The starting design was a 63-residue minibinder that laid two helices across an archaeal ArnR1-like winged helix-turn-helix domain-containing protein.

Target sequence: MVRKDYRSHVGVILRILEVIASQNSTGVTKIIRDANLAYNRAKTYLNRLEQRGYIERIEQGRSKPYRLTEKGREFLKVLRWAEGFFDSLGFPL

Starting binder: NNEEEEDDIEEILLKELAQKSRRLLKKLKKDGTVSKKEYKNIKKQAKEMIDAFKELVSEDEEQ

Computed backbone of the complex, before any changes:
């Protein structure tokens, strides 16, 4: 289990989407590791993102990895803009 | 079962972005670290960012 996560919801979701976007498809284990999240928190965010249509599961055997939908890619673009805006002013997410 | 349908993920994020934007603007105004012109530009950029987020989430709402 990695460090406690004090990040805001927007920060965590942004990171999750970035991890998923970095590959064609991404399993839960890699998302947890690369986004530095506790398993339970990661599952909660992933379930919500899937429910809202930002990510989707791919039927690839038992793992059923995630990938971004087109809606998810657009969401990521706006969240990246927000991150850049706040970072540039020394007020990171 | 009382299944809490809390705010959608979009509403949660919008509230967080708006709150952080307000905190940033208050800090900049209080600290006096930016010029009046810079402050207005930053405020405009913050509004544009918030509006872009709203537009994105409304595209998926029933028009």
């Amino acid at each position: 289990m990695v460090r406690k996560d004090y990040r805001s919801h927007v920060g965590v979701i942004l990171r999750i989407l970035e991890v998923i976007a970095s590959q064609n498809s991404t399993g839960v284990t890699k998302i947890i590791r690369d986004a530095n999240l506790a398993y339970n928190r990661a599952k909660t965010y992933l379930n919500r993102l899937e429910q809202r249509g930002y990510i989707e599961r791919i039927e690839q055997g038992r793992s059923k990895p995630y990938r971004l939908t087109e809606k998810g890619r657009e969401f990521l673009k706006v969240l990246r803009w927000a991150e850049g805006f706040f970072d540039s002013l020394g007020f990171p997410l | 079962n009382n299944e809490e349908e809390e705010d959608d993920i979009e509403e949660i994020l919008l509230k967080e972005l708006a709150q952080k934007s307000r905190r940033l603007l208050k800090k900049l105004k209080k600290d006096g670290t930016v010029s009046k012109k810079e402050y207005k530009n930053i405020k405009k950029q913050a509004k544009e960012m918030i509006d872009a987020f709203k537009e994105l989430v409304s595209e998926d709402e029933e028009q």

Along helix 1, binder L13 sat among target H9, V10, I13, F75 and L79, while binder E16 hydrogen-bonded to the target backbone at H9 and V10. Helix 2 placed M49, F53 and L56 against a largely hydrophobic stretch from target E74 to F86. Acidic binder residues paired with target R48, R52 and K71.

Every structure here was predicted, and each outcome came from comparing computed interfaces rather than from a measurement. The baseline means the best design so far, on which each trial's replacements were made.

The predicted outcome of trial 1, E6M/L13F/D60E, was a loss of binding. Salt bridges to target R48 and K71 disappeared, and binder F13 reached target V78 but left H9 and I13. Either lost charge pairing or a poorly fitting ring could have been responsible.

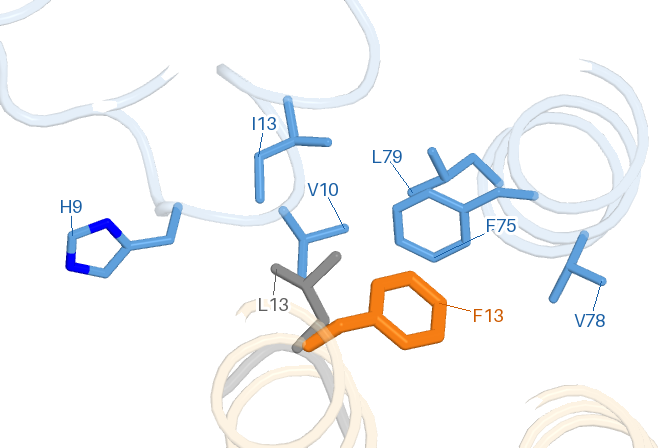
Binder L13F with target H9, V10, I13, F75, V78 and L79, the old side chain in gray, the new one in orange and target residues in blue. Here and below, any dashes link polar atoms that lie close in one sampled model; the text follows the consensus of the predictions, so the two can differ.

In trial 2, R23Q/L24V/I42F left modelled engagement comparable to the baseline. Binder Q23 let go of target F91, and binder positions 24 and 42 both lost target F85. Binder L28 settled against target L89 and F91, which may have compensated.

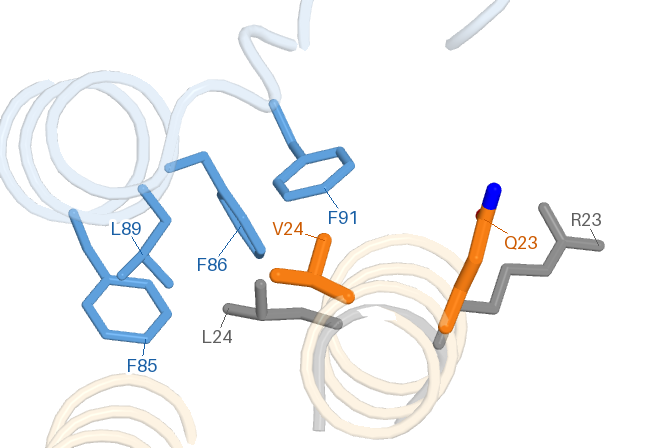
Binder L24V and R23Q with target F85, F86, L89 and F91.

Trial 3, D8K/E10V/Q45W, was expected to weaken binding greatly. No reliable pose emerged, so the new contacts could not be read. Both original acids had paired with target R52, and putting a lysine near that arginine while removing its partners was plausibly costly, though the bulky tryptophan may also have mattered.

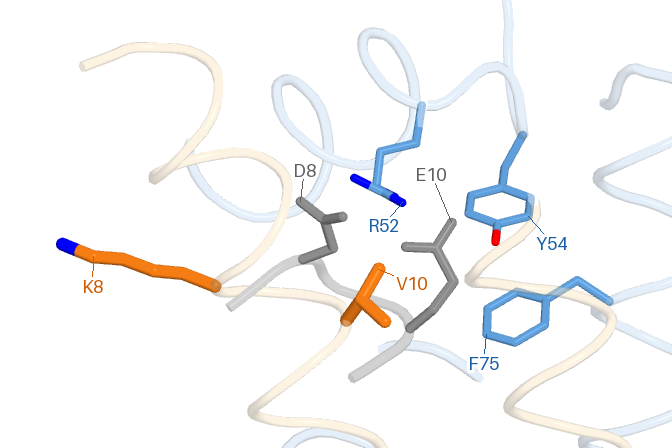
Binder E10V and D8K with target R52, Y54 and F75.

As a result of K20A/M49I/L56F in trial 4, predicted affinity was neither gained nor lost. Binder A20 kept only target F86, which binder I49 no longer reached, while the larger F56 added target Y54 and K71. Gains and losses may have cancelled.

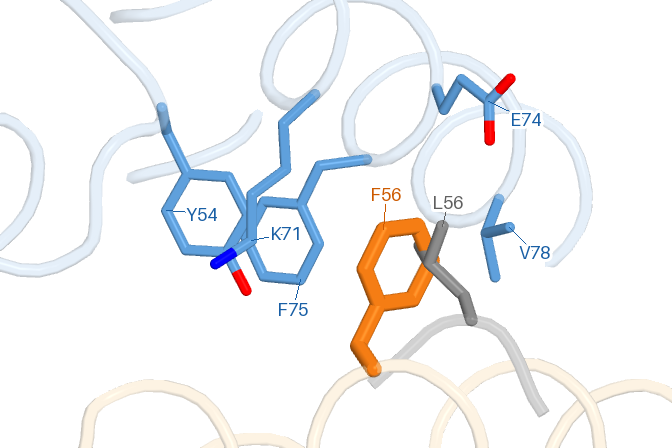
Binder L56F with target Y54, K71, E74, F75 and V78.

Between the baseline and trial 5, D8T/I9L/K20S, neither was the better predicted binder. Binder T8 stayed against target R52 without a salt bridge, and binder L9 added target R52 and Y54. Shortening binder K20 again removed its hydrogen bond to the backbone of target P92, suggesting that bond was dispensable.

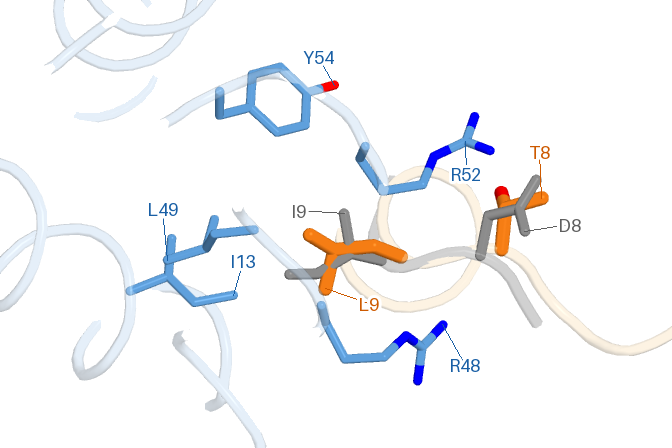
Binder I9L and D8T with target I13, R48, L49, R52 and Y54.

Following E3N/L24V/D60I in trial 6, the design was predicted to bind more tightly. Binder I60 exchanged a salt bridge with target K71 for packing against that lysine and Y54. Binder V24 kept target F86 and F91, and binder N3 made no lasting contact. Isoleucine suits an aromatic ring and a lysine's hydrocarbon stem, but its contribution was not isolated. All three replacements entered the baseline.

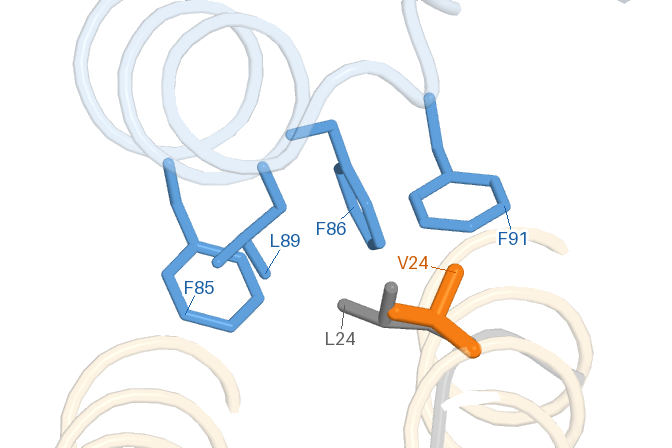
Binder L24V with target F85, F86, L89 and F91.

The computed outcome of trial 7, E5S/S21P/A52R, was a large loss of binding. Binder P21 pressed against target F86, which binder V24 lost, while binder R52 stayed on target W81. Proline cannot donate a backbone hydrogen bond and may have distorted helix 1, although the long, charged arginine was also a suspect.

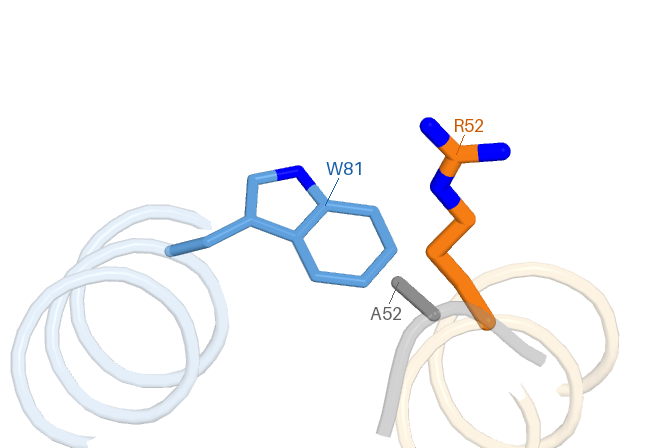
Binder A52R with target W81.

In trial 8, K20W/I42W/Q45F sharply reduced modelled engagement. Binder W20 gained target V2 but lost L93 and the bond to P92, while binder W42 and F45 both lay on target F85. Contacts alone did not explain so large a drop; the big rings may have crowded this end.

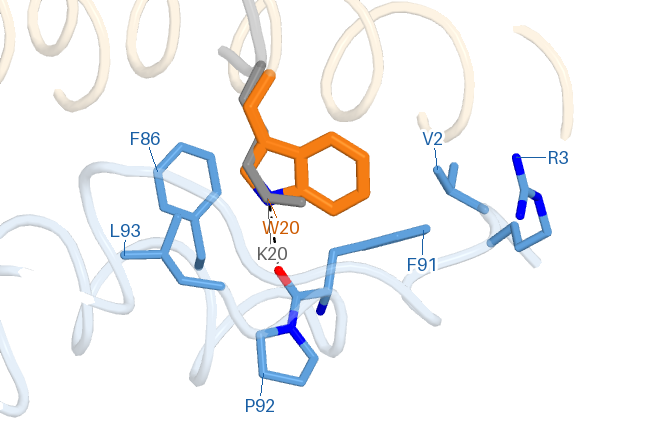
Binder K20W with target V2, R3, F86, F91, P92 and L93.

Trial 9, E5S/I12F/A46M, was expected to weaken binding greatly. Binder F12 and M46 kept their respective partners, target H9 and F85. Elsewhere, binder L13, M49 and L56 lost target L79, F85 and E74, respectively, as though the extra bulk had shifted how the helices sat.

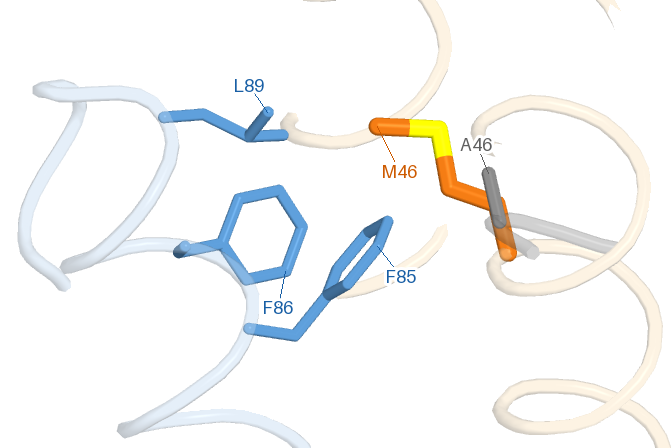
Binder A46M with target F85, F86 and L89.

As a result of N2F/I9L/L56F in trial 10, predicted affinity rose. Binder position 2, previously without a stable partner, now lay among target H9, I13, T44, Y45 and R48. Binder L9 moved from target I13 and L49 to R48 and Y54 while keeping R52, and binder F56 also reached target Y54. Fuller packing around that tyrosine may have helped, though I9L and L56F had each appeared in a neutral trial. This variant became the baseline.

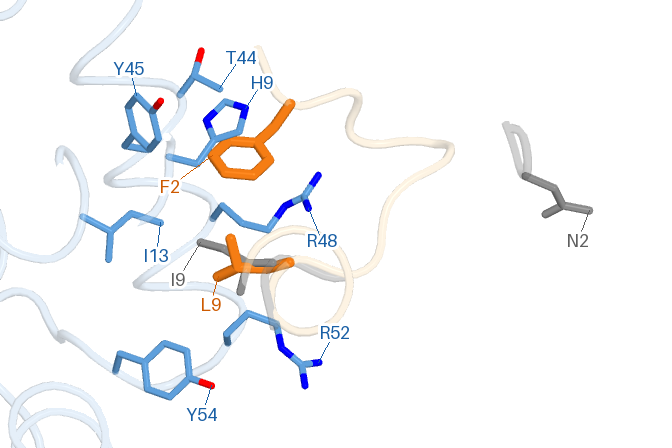
Binder I9L and N2F with target H9, I13, T44, Y45, R48, R52 and Y54.

Between the baseline and trial 11, K27I/E48D/E59K, the prediction favored neither, so the baseline stood. Binder I27 rested on target F91 as the lysine had, and the other two positions contributed little contact before or after.

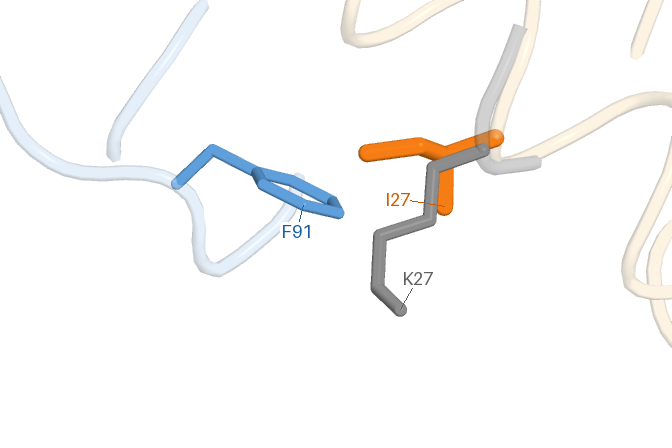
Binder K27I with target F91.

Following E16N/F53V/I60M in trial 12, the design was predicted to bind less tightly. Binder N16 lost the hydrogen bonds to the backbone of target H9 and V10, and binder V53 kept target V78 but lost F75 and L79. Binder M60 retained its partners, making the two shortened side chains the likelier causes.

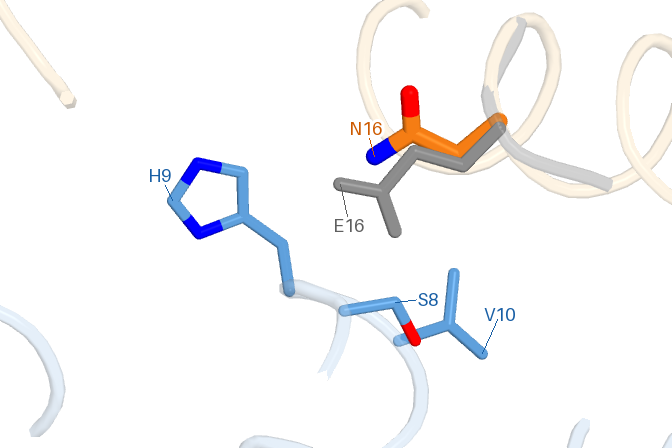
Binder E16N with target S8, H9 and V10.

In trial 13, K15R/E48D/E59K left modelled engagement about level and was not carried forward. Binder R15 found no lasting partner, while D48 and K59 only grazed target W81 and E74, consistent with peripheral positions.

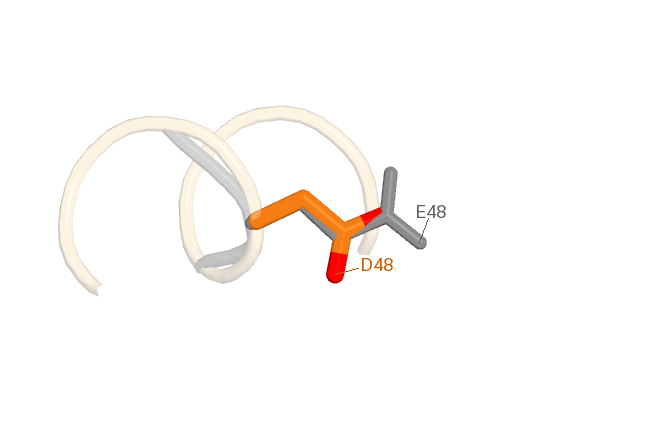
Binder E48D, with no target residue near enough to draw.

Trial 14, L9A/E16D/F53Y, was expected to weaken binding. Binder Y53 preserved the phenylalanine's contacts, but A9 lost target Y54 and only brushed R48 and R52. Binder D16 kept its charge yet lost the bonds to the target backbone, suggesting that glutamate's extra reach mattered.

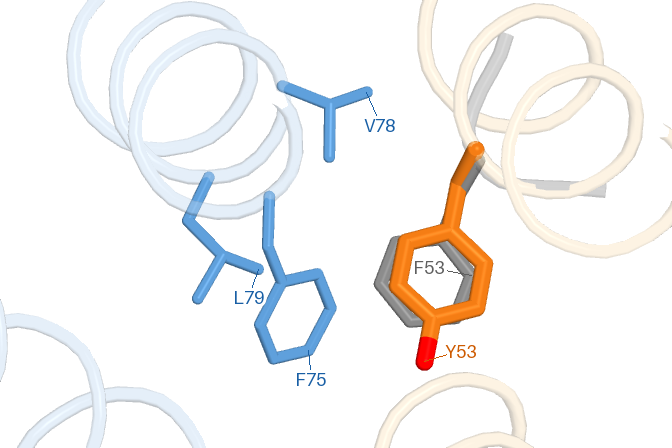
Binder F53Y with target F75, V78 and L79.

As a result of L13F/L17Q/S21G in trial 15, predicted affinity fell steeply, and the binder could not be placed with confidence. Both leucines had rested on target V10. A bulkier ring, a polar amide on a nonpolar surface and a helix-loosening glycine could each have contributed.

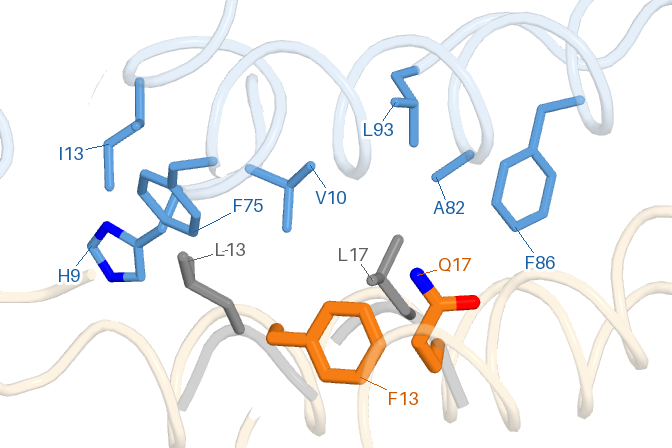
Binder L13F and L17Q, overlaid on the earlier design's pose, with target H9, V10, I13, F75, A82, F86 and L93.

Between the baseline and trial 16, L9A/V24K/A46S, the better predicted binder was the baseline, by far. Binder A9 again lost target Y54, and binder K24 left target F86 while bonding to the backbone of target L89. Binder S46 stayed on target F85. Bringing charge and polarity to these phenylalanines probably compounded the lost packing.

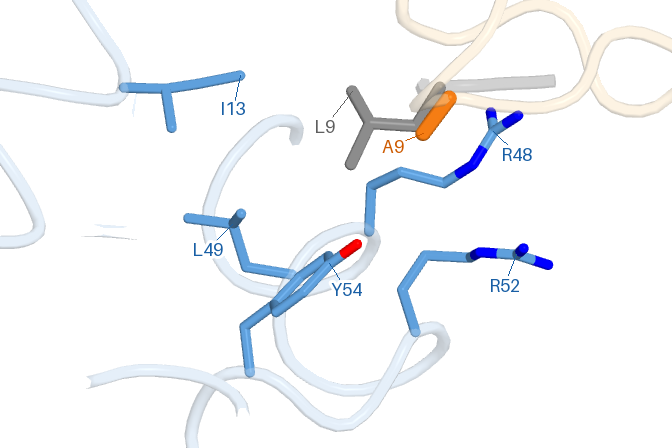
Binder L9A with target I13, R48, L49, R52 and Y54.

Following F2D/E4K/A52S in trial 17, the design was predicted to bind about as tightly as the baseline, which was retained. Binder D2 lost all the ring's contacts and K4 had no stable partner, while binder S52 stayed on target W81 and binder L9 picked up target I13. Binder F2 therefore seemed less important than its extensive packing had implied.

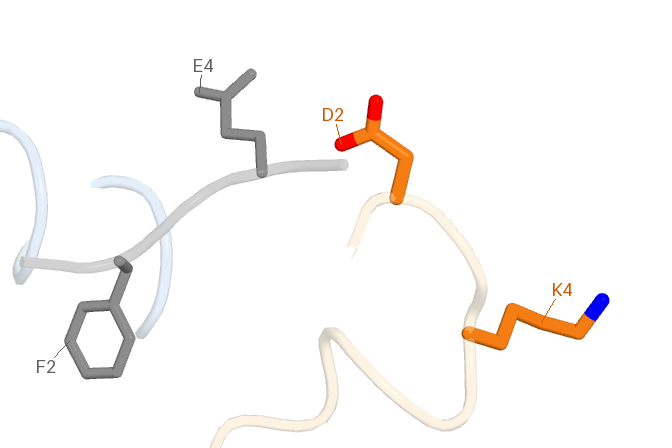
Binder F2D and E4K, with the old binder overlaid on the new pose and no target residue near enough to draw.

The predicted outcome of trial 18, F2Y/L9V/E16F, was a loss of binding. Binder Y2 disengaged, V9 only skimmed the target, and F16 touched target S8 and V10 without the backbone hydrogen bonds. Since losing the contacts at binder position 2 had been tolerated, positions 9 and 16 were the likelier causes.

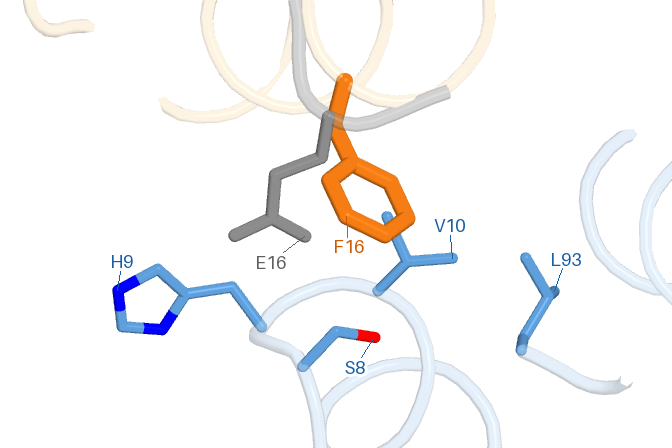
Binder E16F with target S8, H9, V10 and L93.

The best design overall came from trial 10 and carried N2F/E3N/I9L/L24V/L56F/D60I. Its interface was modelled with confidence, and it was predicted to bind better than the start.

Final binder: NFNEEEDDLEEILLKELAQKSRRVLKKLKKDGTVSKKEYKNIKKQAKEMIDAFKEFVSEIEEQ

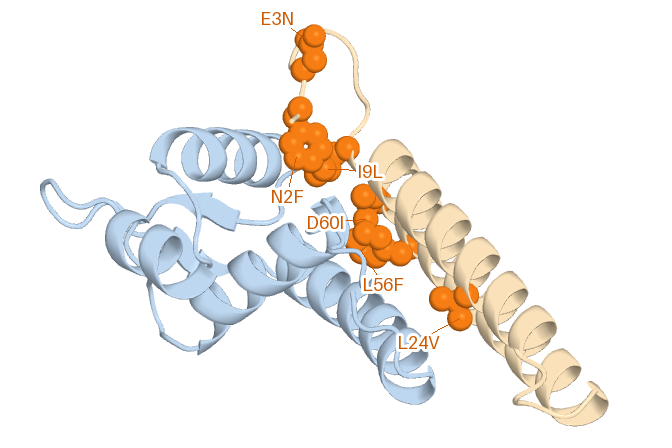
The whole final complex, with the target in pale blue, the binder in pale orange and side chains that differ from the start as orange spheres.

For this target, the predictions favored a closely fitted hydrophobic face with a few polar anchors. Binder L13, L17, M49 and F53 covered the surface around target V10 and F75 to F86, with small nonpolar side chains at binder positions 24 and 46. Binder L9, F56 and I60 surrounded target Y54. The apparent anchors were binder glutamates, E10 for target R52 and Y54, and E16 for the target backbone at H9 and V10. Binder positions 2, 15, 27, 48 and 59 tolerated change.

Because replacements always came in groups, the warnings remained inferences. On the binder, the predictions argued against shrinking positions 9 or 53, replacing E16, removing both acids facing target R52, or putting proline or glycine at binder position 21. They also disfavored phenylalanine at 13, polar side chains at 17, 24 or 46, and piling up bulk around target F85.